Design review of a minibinder against a Streptomyces subtilisin inhibitor domain protein

The target was a subtilisin inhibitor domain-containing protein from Streptomyces aurantiogriseus, and the sequence used may represent one domain of it. The site was a surface of beta strands and neighboring loops, and the binder was a 73-residue minibinder.

Target sequence: MAGGALAAVLMVTGTSMATAVPAAAAGAKYKCVAEAHLDLGRPKATSSCKKSASGKKVSKHRVKLVCDVVRGRGTPHEVPRVLYGPWVKPGQKSTVMCGFSSFTRSWAVETKA

Starting binder sequence: NIEFKVDQIKRYSSNPEQRKKYIKRFLIEAAGGGGIAFDDDDEEASAKALIARMKNEDEKRIGRRLLKLLLQQ

Modelled complex:
Amino acid sequence: MAGGALAAVLMVTGTSMATAVPAAAAGAKYKCVAEAHLDLGRPKATSSCKKSASGKKVSKHRVKLVCDVVRGRGTPHEVPRVLYGPWVKPGQKSTVMCGFSSFTRSWAVETKA
Amino acid sequence: NIEFKVDQIKRYSSNPEQRKKYIKRFLIEAAGGGGIAFDDDDEEASAKALIARMKNEDEKRIGRRLLKLLLQQ
């Protein structure tokens, strides 16, 4: 099961000719990604950014992790839980983990221009 | 700790379908996520292939314990 797309909280910066104007005064452009894996049985997600001429302006980024938290006995069910790593600068990684009773549902990176 | 995840999966023993679901989900996630097929017609081979892909020795050990539980059903 591939990681799913996250809810509307994600900043999707499309290429816009109008938004390129601040780039004349702004710094480097970045492409940012989020990745997820288990860390000793706990879902863990990390966001990172790399400089890229085809990217977008990014001042801060953070990872968003959605986990299925398993509850109940005999008739278990999943409760979604949304967690965020800290806002960090490009060049730093943002990280967050869910608990041991959790499985990874989805992950994404959020950015600020 | 990782042992808690095994204990939680064992607590679903009265519902073998749900236990199998969570065993499969752990194996796939620990092996590095989606893209690895789990063949319901050959569960032992699928589980062994997933365990072989794991890089963490503690997760491999848990995977082997869950395989044993899977085959007891």
């Amino acid at each position: 099961m591939a990681g799913g797309a996250l809810a509307a909280v994600l900043m999707v910066t499309g290429t816009s000719m109008a938004t390129a104007v601040p780039a004349a005064a702004a710094g480097a452009k970045y492409k940012c990604v989020a990745e997820a894996h288990l860390d000793l049985g706990r879902p863990k997600a990390t966001s990172s950014c790399k400089k890229s001429a085809s990217g977008k302006k990014v001042s801060k980024h953070r990872v968003k992790l959605v986990c299925d938290v398993v509850r109940g006995r005999g008739t278990p069910h999943e409760v979604p839980r949304v967690l965020y790593g800290p806002w960090v600068k490009p060049g730093q990684k943002s990280t967050v983990m869910c608990g041991f009773s959790s499985f990874t549902r989805s992950w994404a990176v959020e950015t600020k221009a | 700790n990782i042992e808690f995840k095994v204990d939680q999966i064992k607590r679903y023993s009265s519902n073998p379908e749900q236990r199998k679901k969570y065993i499969k989900r752990f194996l796939i996630e620990a092996a590095g996520g989606g893209g690895i097929a789990f063949d319901d017609d050959d569960e032992e081979a699928s589980a062994k292939a997933l365990i072989a892909r794991m890089k963490n020795e503690d997760e491999k050990r848990i995977g082997r314990r869950l395989l044993k539980l899977l085959l007891q059903q």

The target's strands contributed the nonpolar L38, P43, V70 and F103, the acidic D68 and E78, and the polar H77, S102 and T104. Its loops added L40 and G41, a stretch containing G72, G74 and P76, and the pair F100 and S101. The starting binder met this surface with helices 1 and 2, the loop between them, and part of helix 4.

All structures and effects described here came from computational assessment of the interface, and none was measured in an experiment. Each variant was made from the current lead, initially the starting design, and compared with it. Mutations always refer to the binder.

R11E/R25Q gave a predicted loss. Binder R11, in helix 1, had sat near the like charge of target R73. R25, in helix 2, had formed a salt bridge with target D68, rested against F103 and hydrogen-bonded to the T104 backbone. The variant could not be placed reliably. Glutamate at 11 should have eased a repulsion, so losing the salt bridge at 25 seemed the likelier cause, although the mutations were not separated.

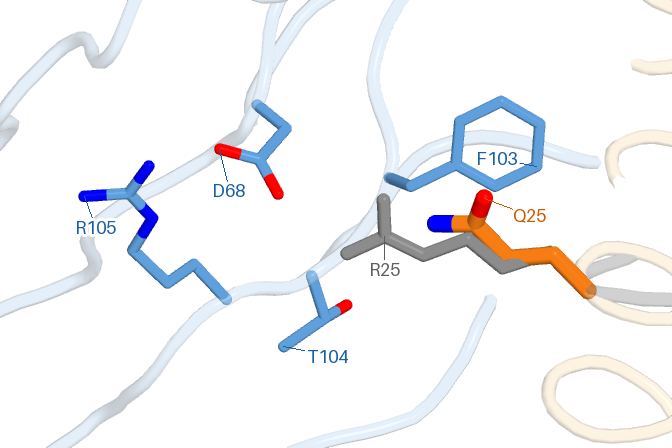
R25Q overlaid on the starting pose, with the old side chain in gray, the new one in orange, and target D68, F103, T104 and R105 in blue. Throughout, dashed lines are the polar contacts of just the one model drawn; the discussion ignores those that don't recur across predictions.

With S14D/F26M, computed binding went down. Binder S14, in the loop, had only grazed target G74, while F26, in helix 2, had lain against target L38. No dependable complex emerged. Either a new charge near the target loop or the exchange of a rigid ring for flexible methionine could have been responsible.

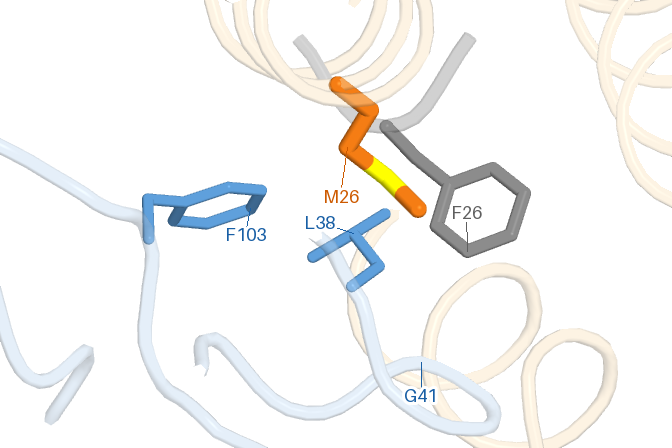
F26M beside target L38, G41 and F103.

K5E/Q8S, both in helix 1, was predicted to bind worse. Binder K5 had hydrogen-bonded to the backbone of target G41, F100 and S102, and binder Q8 had touched target S101. Lysine can donate hydrogen bonds to backbone carbonyls, whereas glutamate presents oxygens that would repel them. That may explain why the variant had no well-defined binding mode, though shortening residue 8 could also have mattered.

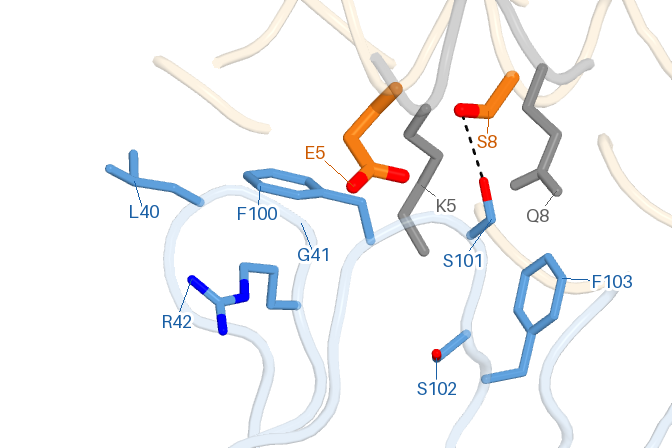
K5E/Q8S near target G41, F100, S101 and S102.

For K5Y/Q8N, predicted binding was also weaker, and the binder's position on the target was uncertain. Tyrosine is bulky and uncharged, and its hydroxyl probably could not replace the lysine's bonds to separate stretches of target backbone. Asparagine kept an amide at binder position 8, but with less reach toward target S101.

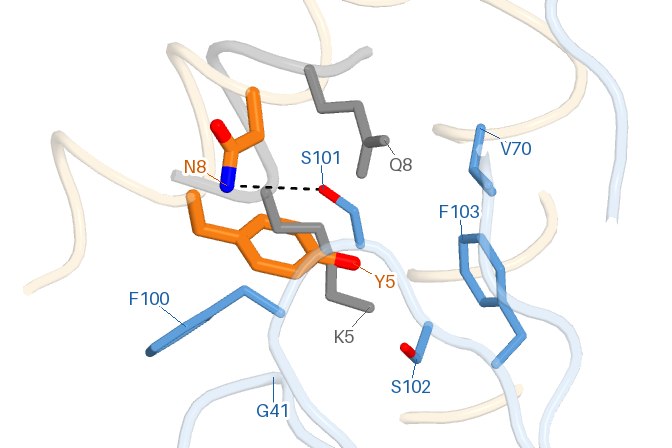
K5Y/Q8N among target G41, V70, F100, S101, S102 and F103.

E29R/G34P was predicted to be deleterious. Binder E29, in helix 2, had lain against target L38, F103 and T104, hydrogen-bonding to both the backbone and side chain of T104. G34, in a binder loop, had made no lasting contact. With no trustworthy model of the new complex, two explanations seemed plausible: arginine could not accept hydrogen bonds as glutamate had, or proline strained the loop.

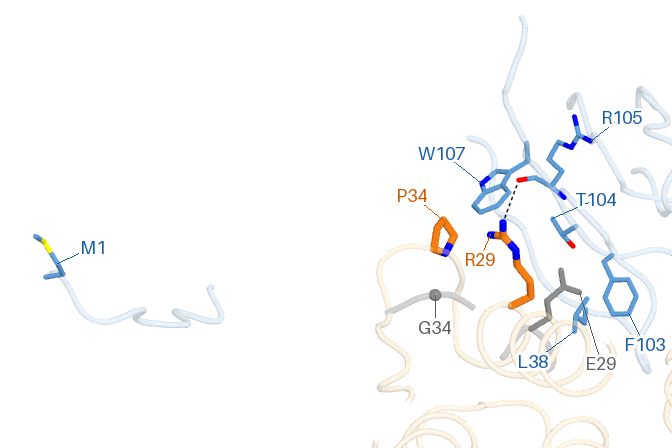
E29R/G34P with target L38, F103, T104, R105 and W107.

With Q8R/F26L, computed binding fell. The original binder residues had contacted target S101 and L38, respectively, and their replacements' contacts could not be established. Arginine brought a charge near a largely nonpolar patch, and leucine removed an aromatic ring. This second loss involving F26 hinted that the ring was useful, but again another mutation accompanied it.

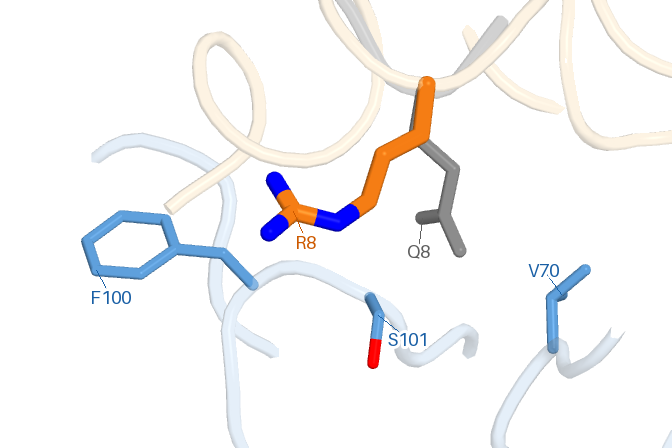
Q8R overlaid on the starting pose, near target V70, F100 and S101.

A30V, alone in helix 2, produced a predicted loss. The alanine had been at the edge of contact with target L38, and the valine variant found no convincing fit. A beta-branched side chain may have crowded this spot or destabilized the helix, since valine favors helices less than alanine does.

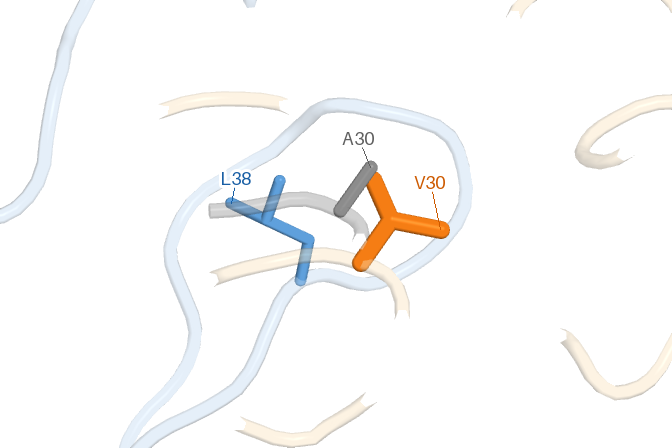
A30V next to target L38.

K5E by itself was predicted to bind worse. The lysine's bonds to the backbone of target G41, F100 and S102 gave way to an unresolved interface. Reversing this charge was therefore enough for a loss without any change at binder position 8, consistent with a site that prefers a positively charged hydrogen-bond donor.

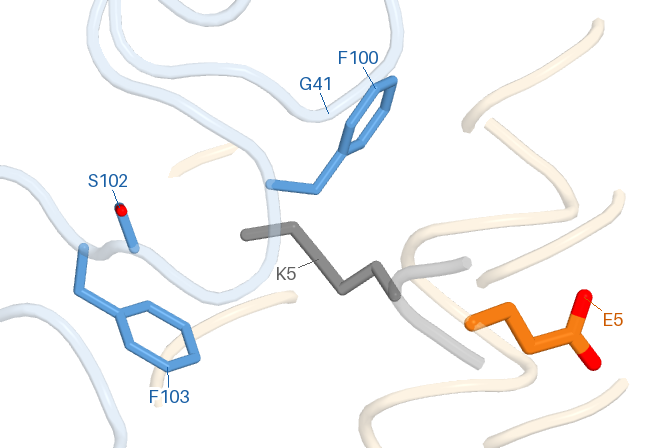
K5E with target G41, F100, S102 and F103.

For Y12F/A30I, predicted binding was weaker. Binder Y12, in the loop, had rested on target V70 and P76, and binder A30 had brushed target L38. The variant's orientation was unclear. Phenylalanine preserved the ring, while isoleucine repeated the branching of A30V, making position 30 the more plausible cause without excluding a role for the tyrosine hydroxyl.

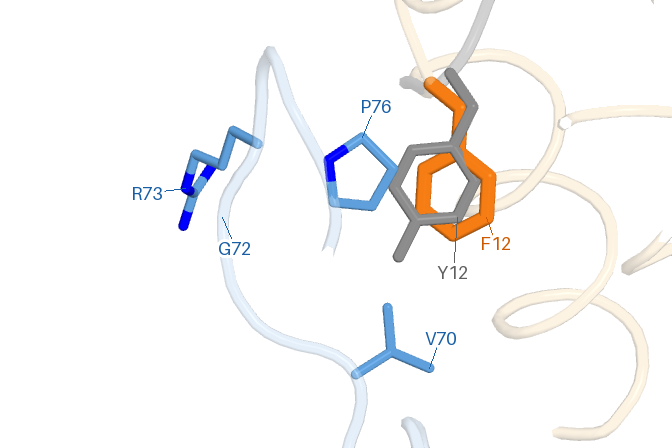
Y12F near target V70, G72, R73 and P76.

I2P was predicted to be neutral. At the beginning of helix 1, the isoleucine had contacted target L40 and G41, whereas proline only skimmed L40. Meanwhile, binder D58 came against target L40 and binder E59 against target L38, perhaps compensating. Proline is also generally tolerated at the start of a helix. The mutation was not carried forward.

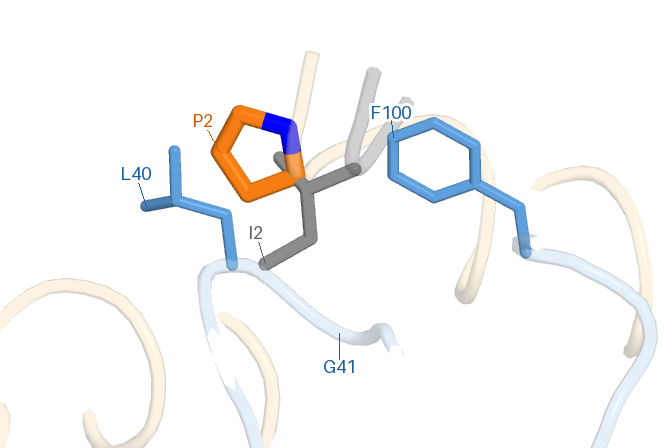
I2P beside target L40, G41 and F100.

E29K/A30V brought a large predicted loss. It removed the glutamate that had bonded to target T104 and enlarged the residue beside target L38, leaving no credible bound arrangement. Because A30V alone had been less damaging, E29K appeared to add harm of its own, plausibly because lysine cannot serve as a hydrogen-bond acceptor for T104.

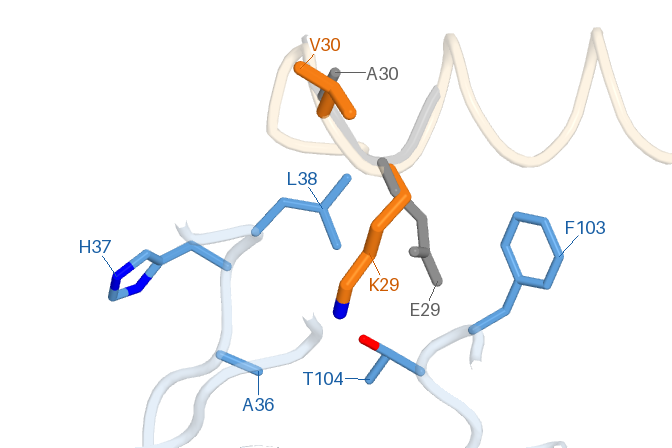
E29K/A30V overlaid on the starting pose, with target L38, F103 and T104.

Q8L gave a predicted gain and became the current lead. Where glutamine had contacted only target S101, leucine also reached V70 and F103, suggesting that this part of helix 1 benefited from covering nonpolar surface. The binder shifted as well: its I9 met target F103, and its R11 touched target P76 and hydrogen-bonded to the G72 backbone. The gain came despite the loss of the salt bridge from binder K21 to target E78, and of contacts from binder Q18 and Y22 to target P76 and V70, respectively.

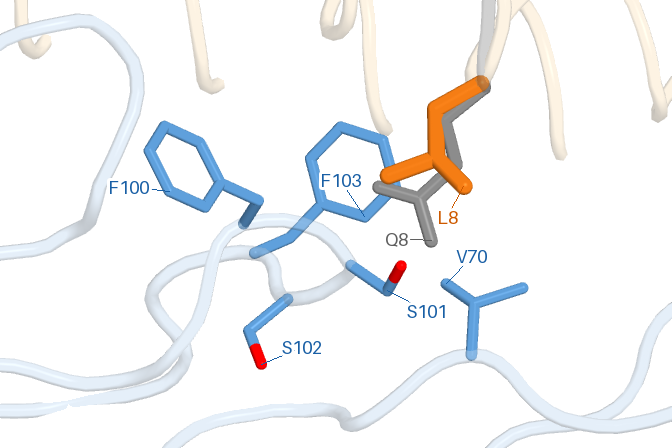
Q8L near target V70, F100, S101 and F103, with the earlier binder overlaid on the variant's pose.

With Y12V/E59D, computed binding went up, and both mutations joined L8 in the current lead. After the previous shift, binder Y12 had contacted target P76 and hydrogen-bonded to E78. Valine instead sat against V70 and P76, and its backbone bonded to that of target G74. In helix 4, D59 settled against target L38, which E59 had scarcely reached.

The pose moved again, allowing binder R11 and S14 to bond to the target G74 backbone and R11 to lean on target R73. Binder L8 lost target V70, R11 left P76, and Q18 gave up a hydrogen bond to E78. A smaller residue at 12 may have let the two loops approach more closely, but its effect could not be separated from that of E59D.

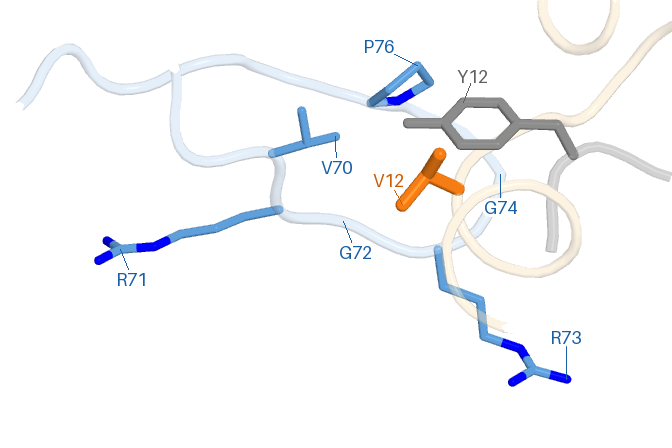
Y12V near target V70, R73, G74 and P76, with the earlier binder overlaid on the variant's pose.

E29L/D58A was predicted to be strongly deleterious. Binder E29 had still been hydrogen-bonded to target T104, and D58, in helix 4, had rested against target L40. The variant could not be positioned with any certainty. Leucine offers nonpolar surface, but its side chain makes no hydrogen bonds. Together with the arginine and lysine variants, this suggested that position 29 needed an acceptor, although shortening residue 58 may have contributed.

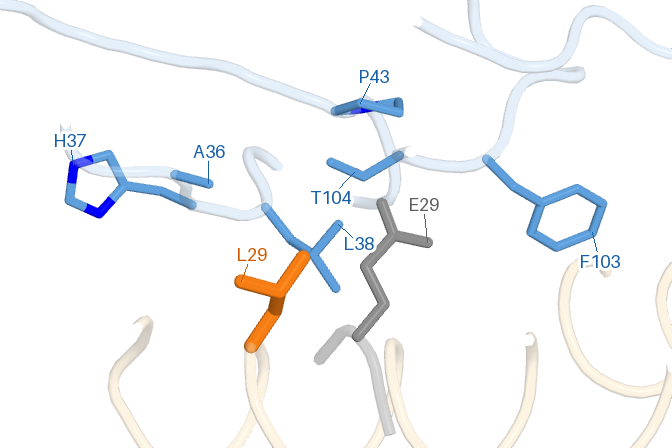
E29L among target L38, P43, F103 and T104.

L8F/R11N was predicted to bind far better and became the current lead, retaining V12 and D59. Leucine had been touching target S101 and F103, and phenylalanine extended this to V70 and F100. Binder N11 made no persistent contact, giving up the arginine's interactions with target R73 and G74. Binder V12 also lost target V70 and its bond to G74, but binder S13 now bonded to the G74 backbone and lay against P76. Binder K5 exchanged its contact with target F103 for one with F100. Fuller coverage of the nonpolar patch by an aromatic ring was an attractive explanation, although removing a positive charge near target R73 may also have helped.

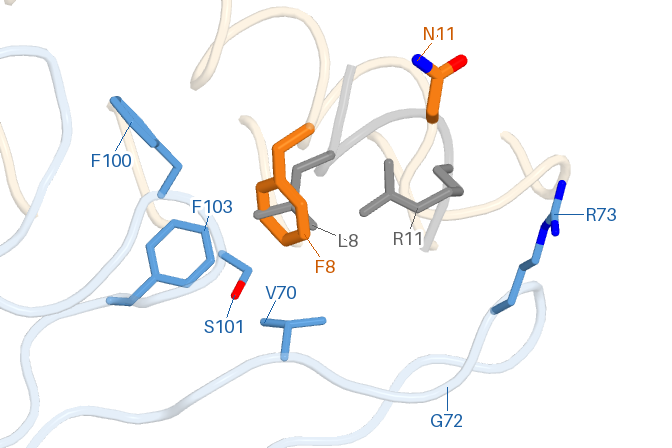
L8F/R11N with target V70, R73, F100, S101 and F103.

For F4N/K5M, both in helix 1, predicted binding was much weaker. Asparagine still touched target F100, as the larger phenylalanine had. Methionine lay against target F103 but made none of the lysine's hydrogen bonds to G41, F100 and S102. Elsewhere, binder S13 and R25 lost their bonds to the backbone of target G74 and T104, and binder D59 left target L38. The result fitted the idea of K5 as a polar anchor, though the missing ring at position 4 could have shared the blame.

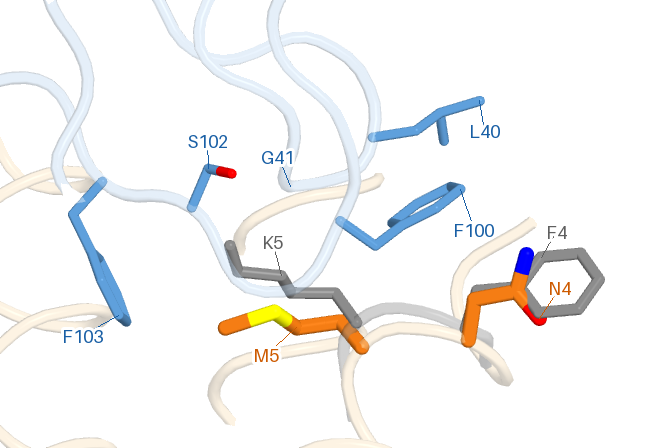
F4N/K5M near target L40, G41, F100, S102 and F103.

I62P gave a large predicted loss. The isoleucine, in helix 4, had rested on target L40, whereas proline kept no stable contact. Binder D58 and D59 also came away from target L40 and L38, and new contacts from binder I2 and K5 to target L40 and F103 did not compensate. Proline lacks the backbone hydrogen needed within a helix, so it may have distorted helix 4 as well as removing a nonpolar contact.

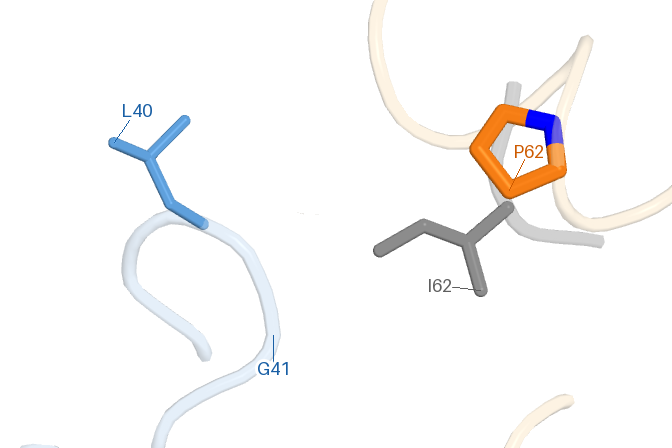
I62P beside target L40 and G41.

The best design overall was the L8F/R11N variant, which differed from the start by Q8F/R11N/Y12V/E59D. It was predicted to bind far better than the starting design, and its interface was modeled with confidence.

Final binder sequence: NIEFKVDFIKNVSSNPEQRKKYIKRFLIEAAGGGGIAFDDDDEEASAKALIARMKNEDDKRIGRRLLKLLLQQ

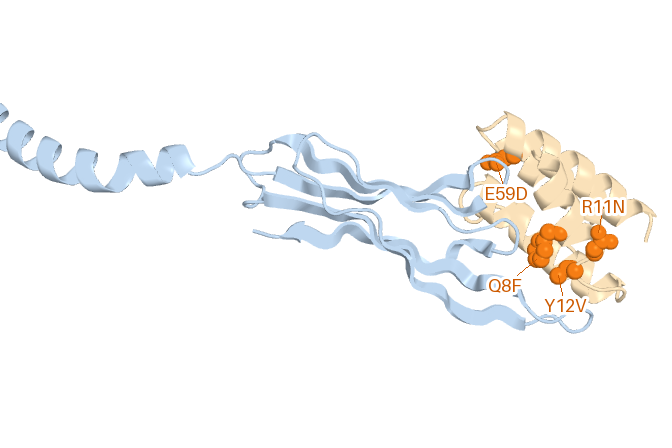
The final complex, with the target in pale blue, the binder in pale orange, and the side chains of Q8F/R11N/Y12V/E59D as orange spheres.

The predictions favored a binder that covered the target's nonpolar patch while keeping the polar anchors around it. Binder position 8 did best with a large nonpolar side chain over target V70, F100 and F103: leucine helped alone, and phenylalanine was part of the largest gain. The apparent anchors were binder K5, bonding to the backbone of target G41, F100 and S102, binder E29, bonding to target T104, and, on thinner evidence, binder R25, pairing with target D68. In the final model, binder K21 and Y22 also engaged target E78, though neither was mutated, while binder F4, F26 and I62 gave nonpolar cover to target F100, L38 and L40, respectively. Binder N11, V12 and D59 were favored only as members of pairs. The predictions argued against variants that replaced the anchors, removed the rings at 4 or 26, put a beta-branched residue at 30, or placed proline at 62 in helix 4.